# Nanobody swaps against a Bacillus YolD-like protein

The target was a YolD-like family protein from Bacillus.

Target sequence: MLPEHVARLNPIIDEQQAEEFEAAIAYAMSVNKPLIFSIYESGVVNQLKGFTQYINYEKKMLHIKELSDDIHFVLLDDIVGVSYD

Starting nanobody, with residues numbered sequentially along the chain: QVQLVESGGGLVQAGGSLRLSCGASGTIIRDNLMGWYRQASGKQRELVASIAFLGGKVYADSVKGRFTISRDNAKNTVYLQMNSLKPEDTAVYYCKAKVYEGGDTVDYWGQGTQVTVSS

All structures and binding effects described here were computed, and none was measured in an experiment.

## Step 1: L33→A

The L33→A variant's affinity was estimated to be lower than that of the starting design. In CDR1, L33 had rested against M29 and S30 on the target's helix, and with alanine the complex could not be modelled reliably. The methyl group was probably too short to cover that surface, and leucine stayed.

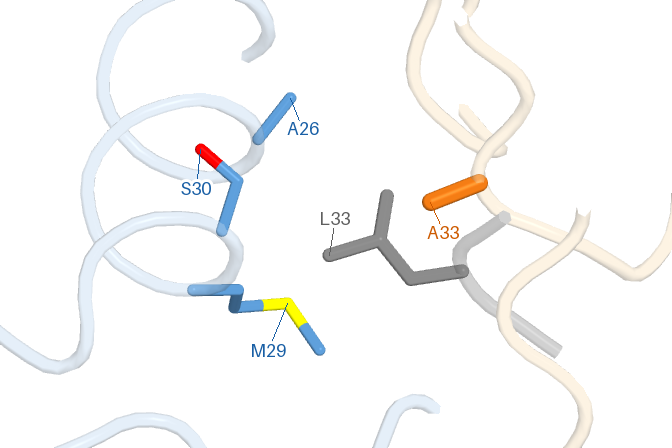
L33→A beside target A26, M29 and S30, with the old side chain gray, the new one orange and target residues blue. These views use one predicted model apiece and draw its polar contacts as dashes; the discussion ignores those that don't recur across predictions.

## Step 2: L33→D/F53→M

L33→D/F53→M was predicted to leave the nanobody binding less tightly. Binder L33 had covered target M29 and S30, whereas F53 in CDR2 only grazed target Y57. The variant had no dependable pose and was dropped. Burying a carboxylate against the helix was a plausible cost, though neither swap was tested alone.

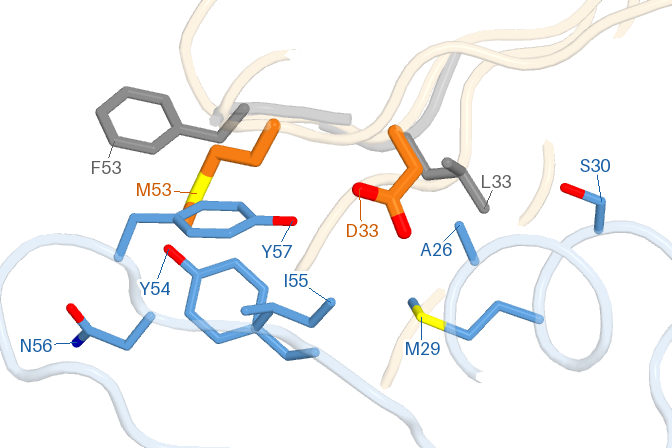
L33→D/F53→M laid onto the earlier pose, near target M29, S30, I55 and Y57.

## Step 3: G103→Q/T105→V

Computed affinity after G103→Q/T105→V was reduced. In CDR3, G103 had lain at the edge of target K65 and I71, while T105 touched target Q53 and hydrogen-bonded to it through the binder's backbone. The variant's placement was uncertain, so added bulk at 103 and the lost hydroxyl at 105 both remained suspects. The starting design was still the incumbent.

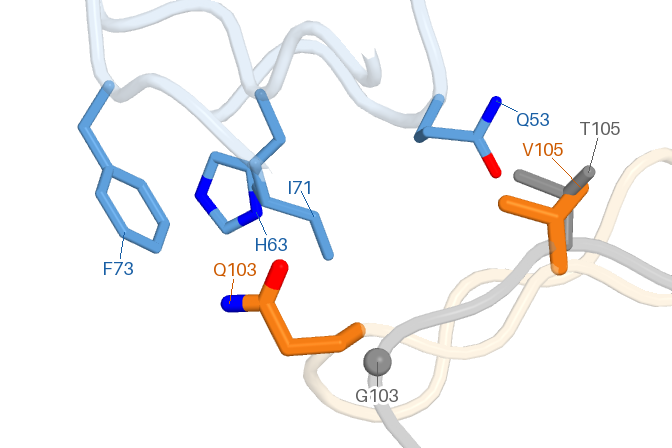
G103→Q/T105→V laid onto the earlier pose, with target Q53, H63, I71 and F73.

## Step 4: L54→R

Next to the incumbent, the L54→R variant was predicted to bind better. Both side chains at this CDR2 position lay against target Y57, so the contacts alone did not explain the gain. Arginine can pair its cationic group with an aromatic ring, and it may also have suited the target's nearby E22, although no salt bridge appeared. R54 was carried forward.

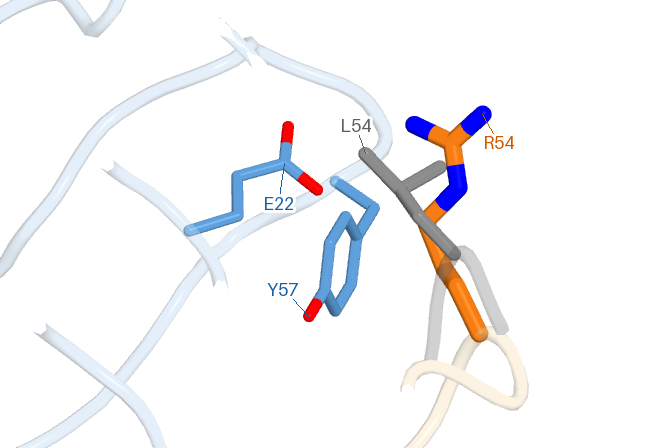
L54→R with target E22 and Y57.

## Step 5: T105→S

The T105→S variant's affinity was estimated to exceed the incumbent's. In the incumbent's model, binder T105 simply leaned on target Q53. Serine kept that contact and hydrogen-bonded to Q53 through both backbone and side chain. Shedding the methyl group may have let the hydroxyl and the loop settle more comfortably against the glutamine. S105 joined R54 in the incumbent.

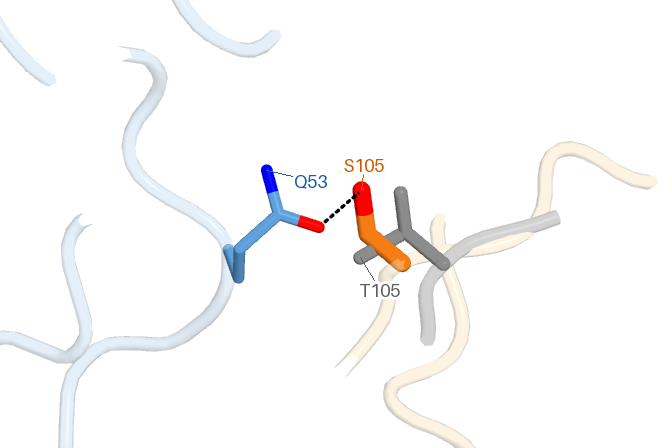
T105→S beside target Q53.

## Step 6: R54→L

R54→L was expected to leave the nanobody binding far less tightly. The restored leucine still met target Y57, as arginine had. This repeated the preference of step 4, now with binder S105 present, and suggested that arginine's charge or reach supplied something that hydrophobic contact did not. R54 stayed.

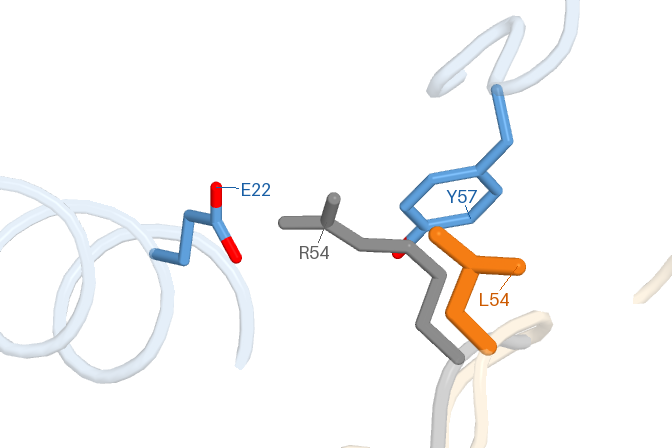
R54→L with target E22 and Y57.

## Step 7: R54→Y/D104→N

Predicted affinity after R54→Y/D104→N was sharply reduced. The swaps removed the binder's cation beside target Y57 and neutralized CDR3's D104, which had formed a salt bridge with target K65. Either loss could have mattered, and no trustworthy pose emerged to help distinguish them. Neither swap was kept.

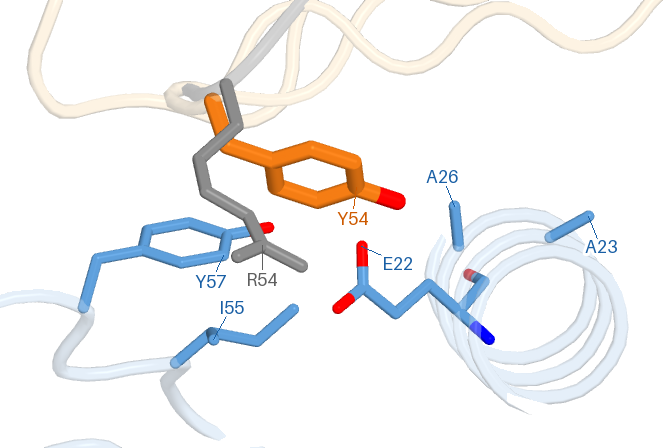
R54→Y laid onto the earlier pose, near target E22, A26, I55 and Y57.

## Step 8: K98→F

Compared with the incumbent, the K98→F variant was modelled as binding far worse. K98 in CDR3 had lain along target M29 and donated hydrogen bonds to its backbone and to target N32, at the end of the helix. Phenylalanine cannot donate such bonds, which likely contributed, but the variant could not be placed with confidence. Lysine was retained.

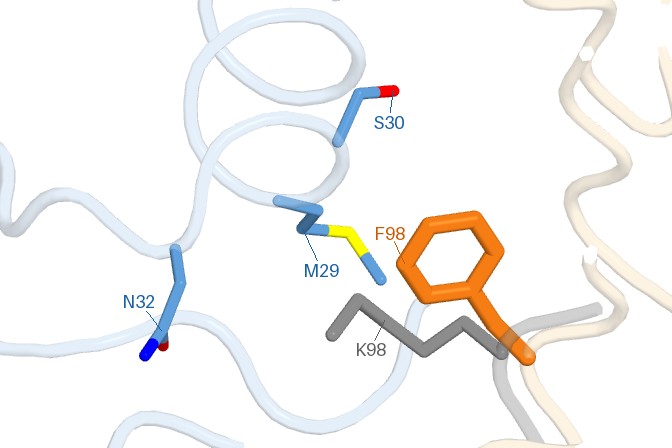
K98→F beside target M29, S30 and N32.

## Step 9: R54→L/S105→N

The R54→L/S105→N variant's affinity was estimated to be far below the incumbent's. Binder L54 still touched target Y57, and N105 stayed against target Q53, with hydrogen bonds to the backbones of target T52 and Q53. Binder F53 also gained contact with target I55. Since R54→L alone had caused a large drop, asparagine was not necessarily harmful, but the new contacts did not rescue the pair, which was discarded.

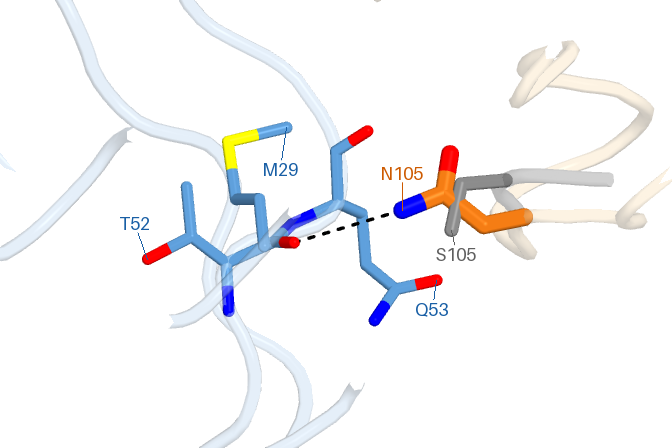
S105→N with target M29, T52 and Q53.

## Step 10: R54→F

By prediction, R54→F left the nanobody binding much less tightly. Arginine's contact with target Y57 gave way to a complex with no reliable arrangement. A phenyl ring could in principle stack on tyrosine, but its failure alongside leucine's supported the inference that this site preferred a flexible cation. The incumbent stood.

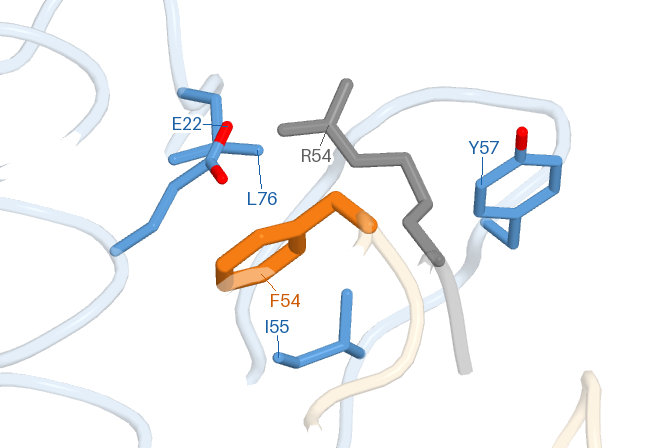
R54→F near target E22, I55 and Y57.

## Step 11: Y100→S

Modelled affinity after Y100→S was greatly reduced. Y100 in CDR3 had spread across Q53, Y54 and H63 on the target's strands and hydrogen-bonded to H63. Serine reached only Y54. Binder V58 gained contact with target A26, but this apparently could not offset the surface left uncovered, and tyrosine stayed.

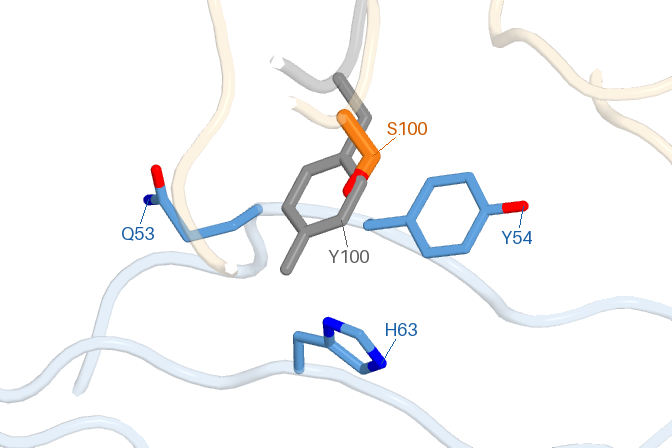
Y100→S with target Q53, Y54 and H63.

## Step 12: A52→L

Next to the incumbent, the A52→L variant was predicted to bind about equally well. A52 in CDR2 had only brushed target Y57, whereas leucine reached target E22, A26 and I55. The contacts did not explain why this extra packing brought no clear benefit. Alanine was kept.

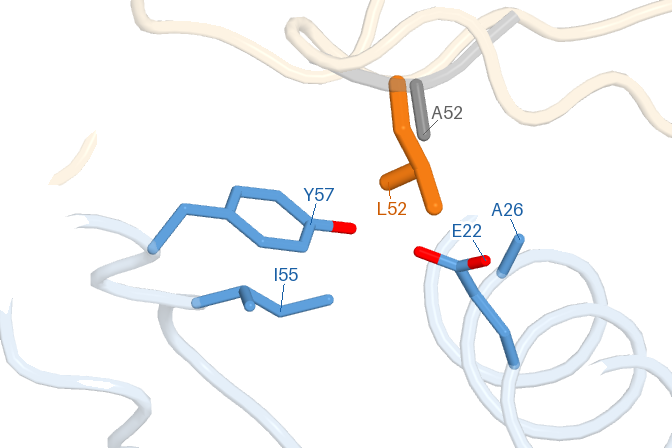
A52→L among target E22, A26, I55 and Y57.

## Step 13: S50→R/D104→E

The S50→R/D104→E variant's affinity was estimated to be much lower than the incumbent's. S50 in CDR2 had hydrogen-bonded to target S30, and binder D104 had paired with target K65. Arginine may have crowded the helix, while glutamate kept the charge but may have misplaced it. With no credible pose and no single swaps to compare, the cause stayed open, and both were dropped.

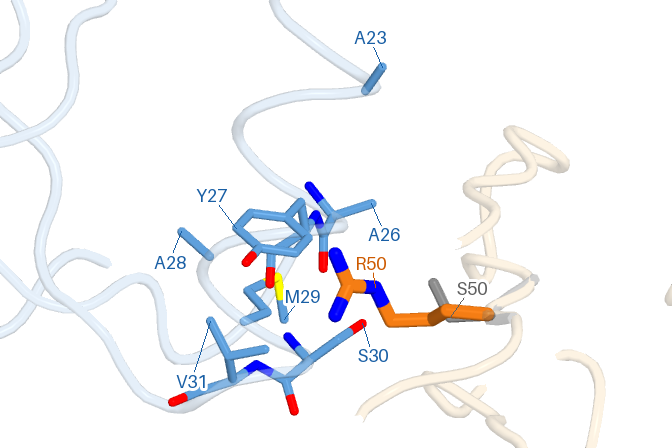
S50→R laid onto the earlier pose, near target A26, Y27, M29 and S30.

## Step 14: Y100→N

Y100→N was predicted to leave the nanobody holding the target far less tightly. Like serine, asparagine touched target Y54 but lost Q53 and H63, including the hydrogen bond. A small polar group seemed a poor substitute for a ring broad enough to span the strands, and the incumbent was unchanged.

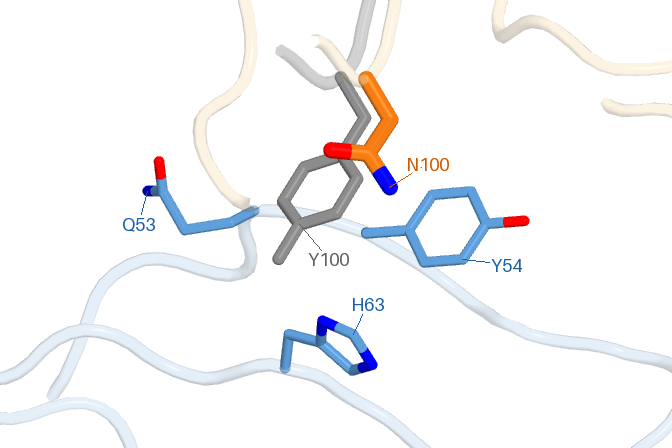
Y100→N with target Q53, Y54 and H63.

## Step 15: F53→G/Y100→W

Computed affinity after F53→G/Y100→W was improved. Binder W100 covered target Q53, Y54 and H63 and extended to I71, though without tyrosine's hydrogen bond to H63. In CDR2, F53 had by now been resting on target Y57, and glycine replaced that contact with a backbone hydrogen bond.

Elsewhere, binder D31 met target Y57 and binder V58 met target A26, while binder K98 lost its bond to the backbone of target M29. A broader ring and a closer approach to Y57 were both plausible benefits, but neither swap was isolated. Both entered the incumbent.

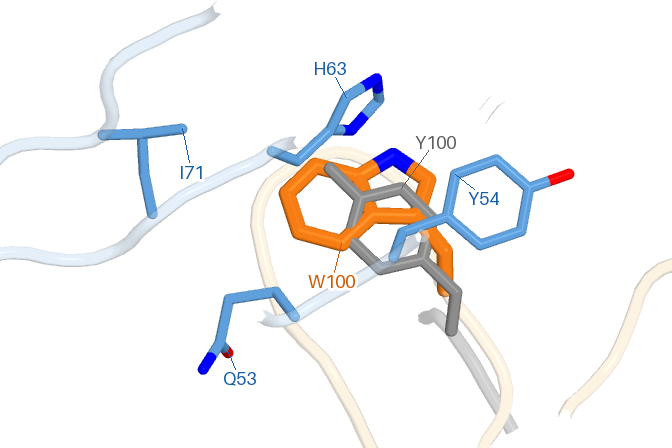
Y100→W with target Q53, Y54, H63 and I71.

## Step 16: G53→L

Against the incumbent, the G53→L variant was predicted to bind worse. Leucine lay on target Y57, but the backbone hydrogen bond disappeared, as did binder D31's contact with that tyrosine. With W100 present, glycine's small size or flexibility seemed more useful than a hydrophobic side chain, and G53 stayed.

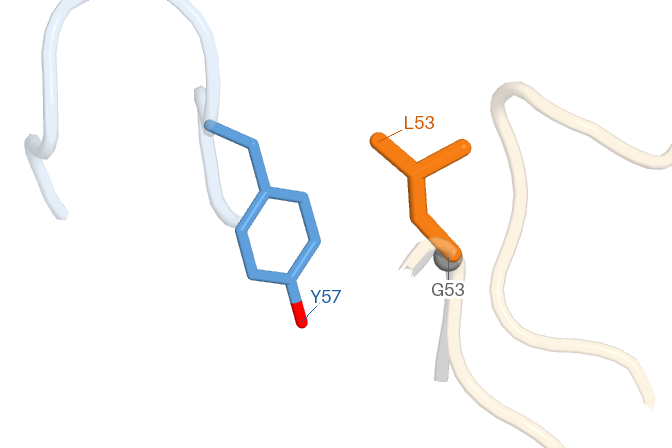
G53→L beside target Y57.

## The resulting design: F53→G/L54→R/Y100→W/T105→S

The best design was the incumbent from step 15. It was predicted to bind far better than the starting nanobody, and its interface was modelled with confidence.

Its sequence: QVQLVESGGGLVQAGGSLRLSCGASGTIIRDNLMGWYRQASGKQRELVASIAGRGGKVYADSVKGRFTISRDNAKNTVYLQMNSLKPEDTAVYYCKAKVWEGGDSVDYWGQGTQVTVSS

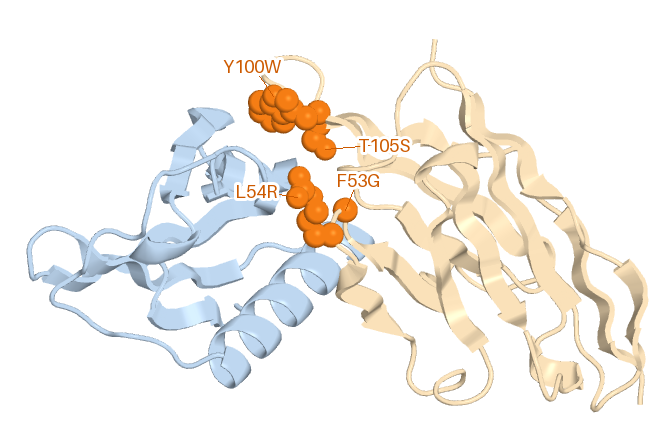
The whole final complex, with the target pale blue, the binder pale orange and the side chains that differ from the start as orange spheres.

## What the predictions favored

On the target's helix and the adjoining N32, the predictions favored leucine at binder position 33 for packing and lysine at 98 for hydrogen bonding. Binder Y37, S50 and K96 bonded to target S30, binder D107 bonded to target N32, and binder L47 and V58 covered target Y27 and its neighbors. None of these supporting residues was varied alone.

Around target Y57, they favored arginine at binder position 54 and glycine over leucine at 53. A larger hydrophobic residue at 52 added no clear benefit.

On the target's strands, they favored a large aromatic at binder position 100, with tryptophan alongside G53 doing best. Serine was preferred to threonine at 105, although its hydrogen bonds to target Q53 were absent from the final model. Binder D104 kept its salt bridge to target K65, but its importance was never isolated.

The swaps to avoid, by these predictions, were alanine at binder position 33, leucine or phenylalanine at 54, phenylalanine at 98 and small polar residues at 100. Aspartate at 33 and arginine at 50 were also suspect, though each appeared only in a pair.